# Shaping a minibinder against a Maricaulis STAS/SEC14 protein

The target is a STAS/SEC14 domain-containing protein from Maricaulis, or possibly one domain of it: MPVILEAGSPASLLLVRFSGTLAPDGAAEDLARISEESAGYSALLADWREAEIALSTIEFMSLTDDWFRMPAARLKAAHIFHAERHKDQAMLFQTKGFLVGGQFRVFSEYGEARSWLDAWTGPRA

The starting design is a 64-residue minibinder: ERPVTKEELEEAMKGLSPEQLKNFFIVLGYEIYKGAKKYKSRRAYERFYRRLMRKFVRYLHLMK

Predicted starting complex, target first:
């Protein structure tokens, strides 16, 4: 059970928790499922800290391309990466997302991610 | 859109850590590689490159 999805507080927030391995053959399908489930939500908090990202740099960048083309990437999103294990991935994800113009921010701590997410006043028109 | 100058790029890179610059160049290289495969005419590729470099300069300033 590598990805756990649940409604947050408020219920318009989708919580995503990665608890397993993101591997090359299944990672895009995992993200596609998240995007499909994101219908009806206005914001997303994705917690990657427990994930094992078993992807090369090229594979990870390709995955981030796929993500930023998905409908879920239009939501205001906070992404939490492990400060040490995911340092490279967090920086790559942030840079790629900026280039495509995503409404997101990357964090290493839940409290900071939540504060930022709560302070934002809504999705783009 | 006018090309990014060497001076503009150098100014944007000031103050960034070696690690930030490493990740920046990895992503830049990836995007250039994709653009080289995607755009078939020299003119289209040059327009893509100019847009890409301008976006990167803006990003580097925002990282500060």
């Amino acid at each position: 059970m590598p990805v756990i999805l649940e409604a947050g507080s408020p219920a318009s927030l989708l919580l995503v928790r990665f608890s397993g391995t993101l591997a090359p053959d299944g990672a895009a399908e995992d993200l596609a499922r998240i995007s499909e489930e994101s219908a009806g939500y206005s914001a997303l908090l994705a917690d990657w800290r427990e994930a094992e990202i078993a992807l090369s740099t090229i594979e990870f960048m390709s995955l981030t391309d796929d993500w930023f083309r998905m409908p879920a990437a239009r939501l205001k999103a906070a992404h939490i990466f492990h400060a040490e294990r995911h340092k490279d991935q967090a920086m790559l994800f942030q840079t790629k997302g900026f280039l495509v113009g995503g409404q997101f921010r990357v964090f290493s701590e839940y409290g900071e991610a939540r504060s930022w997410l709560d302070a934002w006043t809504g999705p783009r028109a | 859109e006018r090309p990014v100058t060497k001076e503009e790029l150098e100014e944007a890179m000031k103050g960034l850590s070696p690690e930030q610059l490493k990740n920046f160049f990895i992503v830049l290289g990836y995007e250039i590689y994709k653009g080289a495969k995607k755009y078939k005419s020299r003119r289209a590729y040059e327009r893509f490159y100019r847009r890409l470099m301008r976006k990167f300069v803006r990003y580097l300033h925002l990282m500060k």

The site is almost entirely helical. Target M61, M91, L92, T95, F98 and L99 offer a largely nonpolar surface, accompanied by charged D65, R69, K87, D88 and K96. The binder meets it with its second and third helices. All structures and binding changes here are computed predictions, not observations.

## Design 1: Y59Q

The Y59Q variant is predicted to bind more weakly than the starting design. Binder Y59, on helix 3, hydrogen-bonds to target Q94 and T95 while resting against T95 and F98. With glutamine, the complex cannot be placed reliably. Glutamine can still hydrogen-bond, so the ring's bulk and reach probably matter.

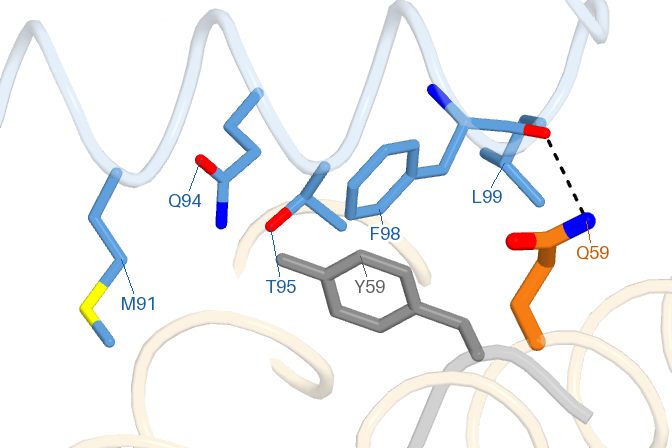
Y59Q near target Q94, T95 and F98, with the old side chain gray, the new one orange and target residues blue. The close-ups each come from a single predicted structure, whose polar contacts are dashed; some don't hold up in repeat predictions, and the text doesn't count them.

## Design 2: E19S

With E19S, predicted affinity stays level. Binder E19, on helix 2, forms a salt bridge with target K87 but lies near the similarly charged D88. Serine only grazes K87 and M91, and binder K22 loses its bridge to D88. Relief from repulsion may offset the lost attractions. The starting design stays.

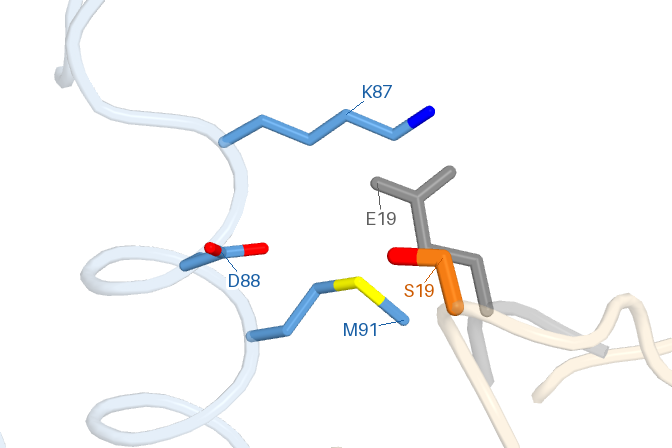
E19S beside target K87, D88 and M91.

## Design 3: Y59E

In the presence of Y59E, modelled binding appears greatly diminished, and no dependable arrangement emerges. Like glutamine, glutamate gives up the ring against target T95 and F98. It also brings charge to a largely nonpolar patch, which may explain the larger loss.

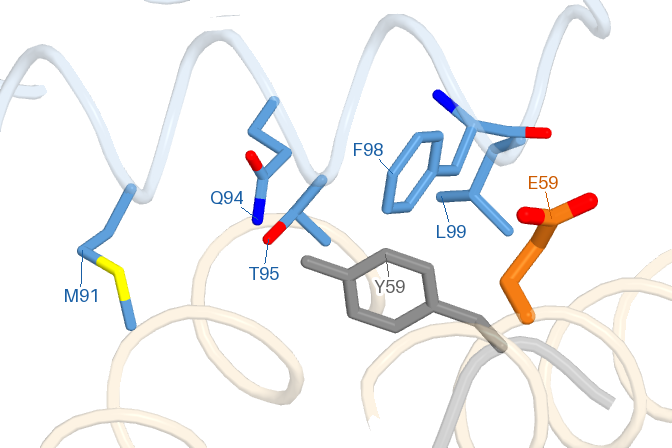
Y59E near target Q94, T95 and F98.

## Design 4: Y30F

Y30F is expected to leave affinity intact. On helix 2, phenylalanine keeps the tyrosine's contact with target M61 and D65 but cannot hydrogen-bond to D65, suggesting that the hydroxyl adds little. The substitution is not kept.

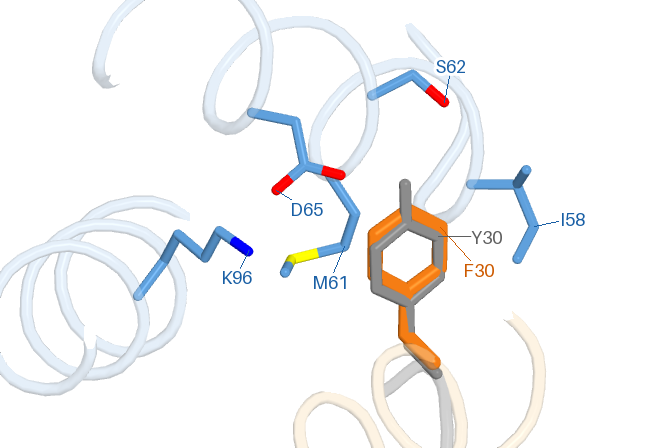
Y30F beside target M61 and D65.

## Design 5: E19I

The E19I variant is predicted to bind more weakly, with an uncertain placement. It gives up the salt bridge to target K87, but serine does so harmlessly. A branched, greasy side chain may simply be ill suited to the charged K87 and D88.

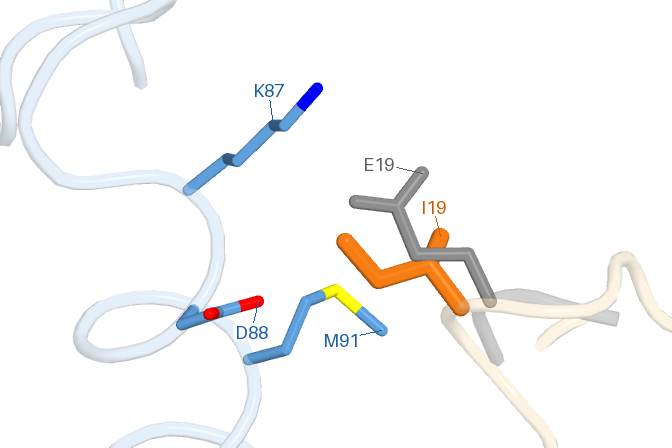
E19I near target K87, D88 and M91.

## Design 6: E31I+K55V+Y59H

For E31I+K55V+Y59H, computed affinity falls. The substitutions remove binder E31's salt bridge to target K96, K55's hydrogen bond to the backbone of target L99, and the tyrosine against target F98. The variant has no reliable position on the target, and the loss cannot be assigned to one change.

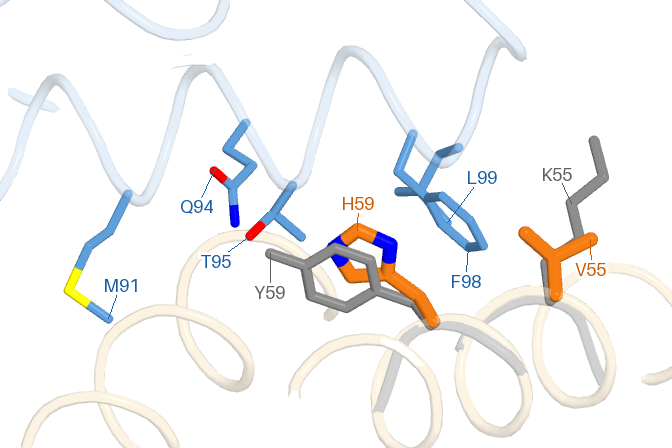
Y59H and K55V near target T95, F98 and L99, with the variant laid onto the earlier design's pose.

## Design 7: F24A

With F24A, modelled binding appears greatly enhanced. Binder F24, on helix 2, has no lasting target contact, and alanine only brushes target T95. The gains lie elsewhere: binder N23 now touches and hydrogen-bonds to target D88, and binder K34 settles against target D65. Removing the bulky ring may let the helix seat better. This becomes the best design so far.

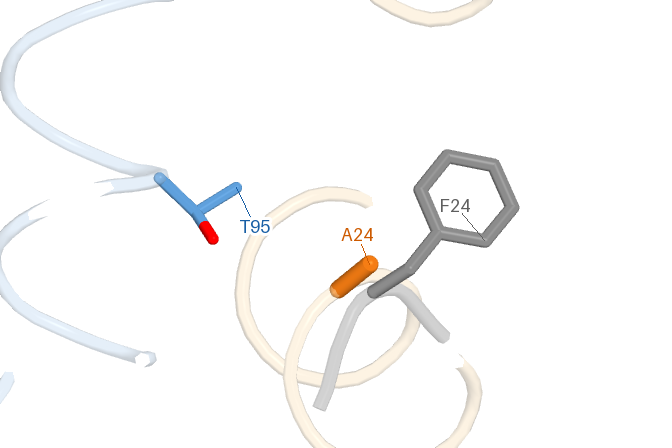
F24A near target T95.

## Design 8: E19R

E19R is expected to raise affinity further. Arginine forms a salt bridge with target D88, which glutamate would repel, and lies along K87 and M91. Although it now shares K87's charge, pairing with D88 and the added packing seem to be the better trade. E19R joins F24A in the best design so far.

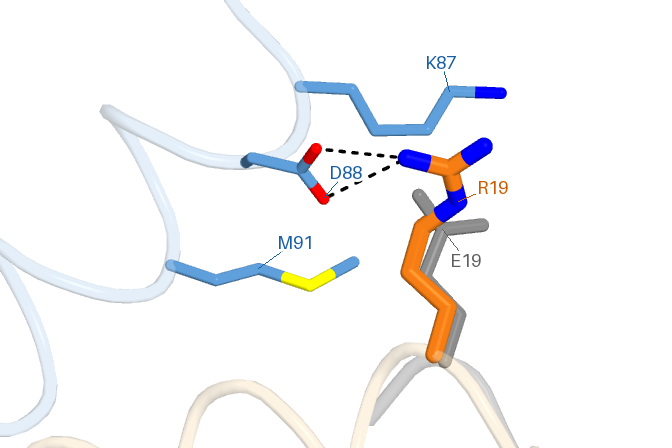
E19R beside target K87, D88 and M91.

## Design 9: A24G+E31K+R58Q

The A24G+E31K+R58Q variant is predicted to bind far more weakly than the best design so far. The binder sits differently, and none of the new residues keeps a stable target contact. Binder E31's bridge to target K96 disappears, as do R58's packing on target F98 and A24's light touch on T95. Lysine might repel K96 and glycine might loosen helix 2, but their effects cannot be separated.

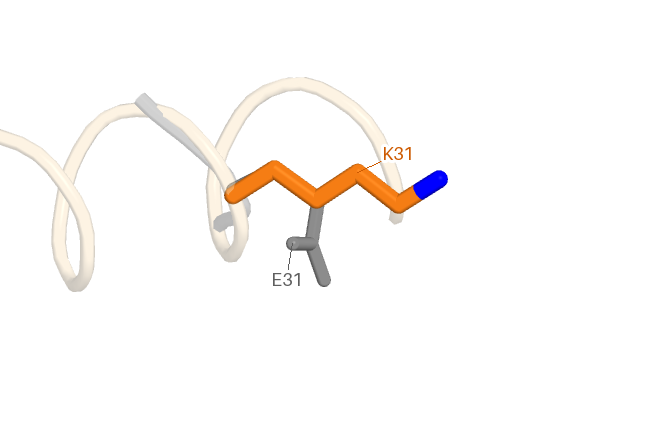
E31K with the old binder laid onto the new pose, where no target residue is close enough to be drawn.

## Design 10: N23R+I26S+V27F

For N23R+I26S+V27F, predicted affinity falls sharply, leaving no trustworthy complex. All three original helix 2 residues touch target L92. Binder N23 also hydrogen-bonds to target D88, I26 meets T57, and V27 nestles among M61, T95 and K96. Enlarging two side chains while shrinking the third plausibly spoils a close fit.

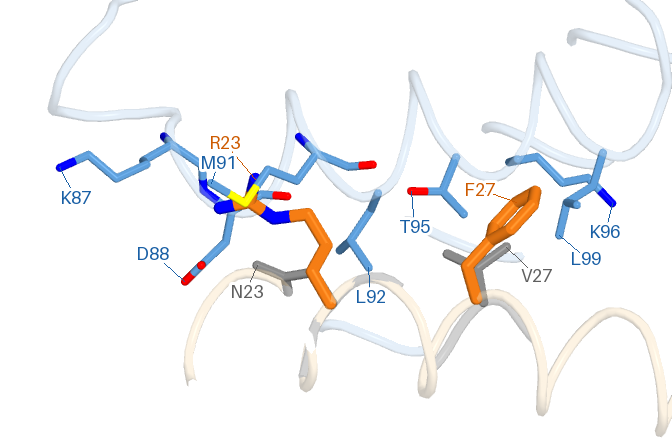
V27F and N23R near target D88, L92 and T95, with the variant laid onto the earlier design's pose.

## Design 11: F56V+Y59F+L62P

In the presence of F56V+Y59F+L62P, modelled binding appears greatly diminished, and the binder's placement is uncertain. Valine shrinks the side chain against target L99, and phenylalanine cannot hydrogen-bond to target Q94 and T95. Proline replaces a leucine touching target F98 and may distort helix 3. With these combined, the value of Y59's hydroxyl remains unknown.

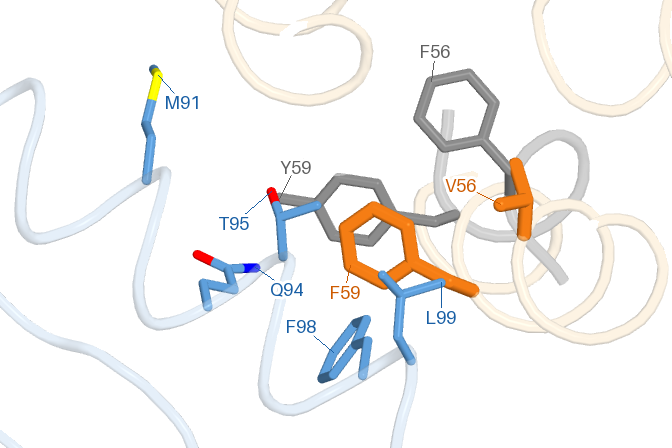
Y59F and F56V near target Q94, T95, F98 and L99.

## Design 12: K55R

K55R is expected to leave affinity unchanged. Like lysine, arginine on helix 3 lies against target L99 and hydrogen-bonds to its backbone. Either long, basic side chain seems to serve, and K55 stays.

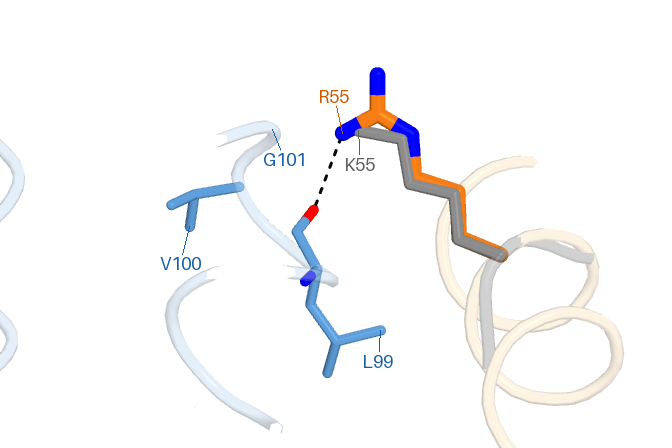
K55R beside target L99, V100 and G101.

## Design 13: A24M+E31Y+Y59S

The A24M+E31Y+Y59S variant is predicted to bind far more weakly and finds no convincing position. It restores bulk at binder position 24, removes the acid paired with target K96, and strips the ring from target T95 and F98. Earlier designs make each change suspect, though none is isolated here.

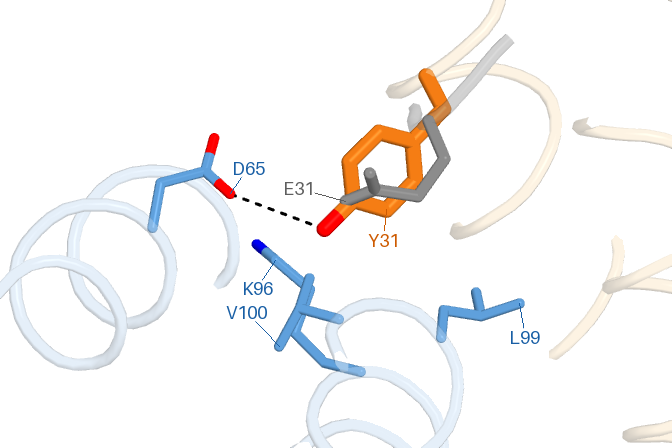
E31Y near target D65, K96 and L99.

## Design 14: M63F

With M63F, computed affinity falls. Binder M63, at the end of helix 3, has no consistent target contact, and phenylalanine just skims target Q94. These contacts do not explain the loss.

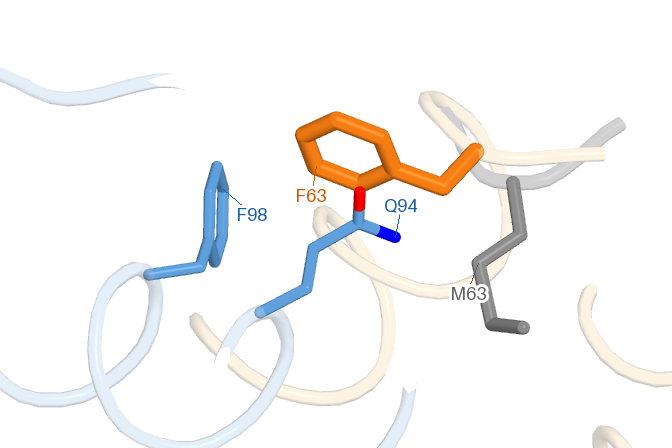
M63F near target Q94 and F98.

## Design 15: I26T

In the presence of I26T, modelled binding appears diminished. Binder I26 touches target T57 and L92, whereas the smaller, more polar threonine reaches only L92. The position probably needs isoleucine's extra nonpolar bulk.

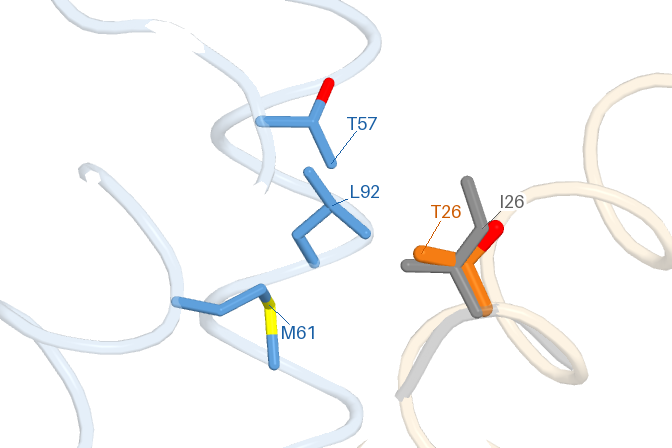
I26T near target T57, M61 and L92.

## Design 16: Q20F+L52I+M63F

Q20F+L52I+M63F is expected to raise affinity, and all three are kept. Binder F20 retains glutamine's contact with target M91, where a ring plausibly suits the nonpolar methionine. I52 rests on target L99 as leucine does, and F63 now packs against target Q94. Binder Y30 regains a hydrogen bond to target D65, while R19 leaves M91. Since M63F alone is unfavorable, either its companions outweigh it or they change how it fits. No single substitution can take the credit.

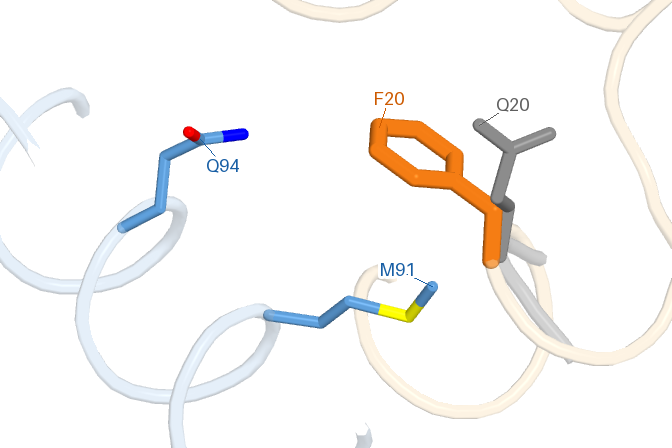
Q20F beside target M91 and Q94.

## The final design

Design 16 is the best overall, carrying E19R+Q20F+F24A+L52I+M63F. Its interface is modelled with confidence, and it is predicted to bind far more tightly than the start.

Its sequence is: ERPVTKEELEEAMKGLSPRFLKNAFIVLGYEIYKGAKKYKSRRAYERFYRRIMRKFVRYLHLFK

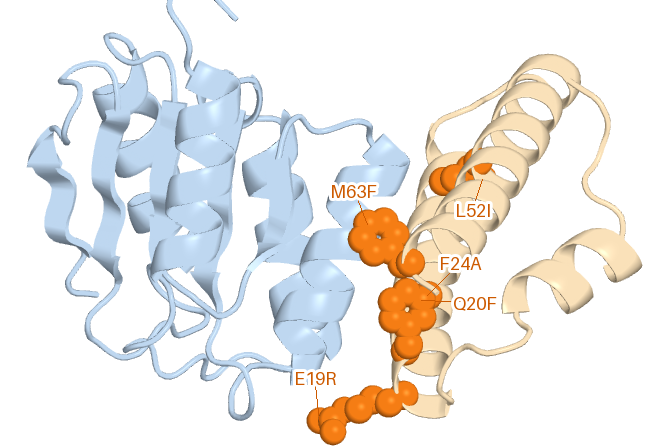
The final complex, with the target pale blue, the binder pale orange and side chains that differ from the start as orange spheres.

## What this target wants from a binder

On binder helix 2, the predictions favor a small residue at 24, alanine over phenylalanine, and arginine at 19 to pair with target D88. They favor isoleucine at 26 against target T57 and L92. Position 30 accepts either tyrosine or phenylalanine against target M61 and D65. Binder N23, V27 and E31 appear worth keeping for their contacts with target D88, L92 and K96, though they are only changed in groups. Binder K34, which pairs with target D65, is untested.

On helix 3, the predictions favor tyrosine at 59 against target Q94, T95 and F98, and accept lysine or arginine at 55 for the backbone of target L99. Nonpolar binder residues 52, 56 and 62 cover target L99 and F98. F20, I52 and F63 are supported only as a set.

The predictions argue against glutamine or glutamate at binder position 59, isoleucine at 19, threonine at 26, M63F on its own, and reshaping the close-packed residues 23, 26 and 27 all at once.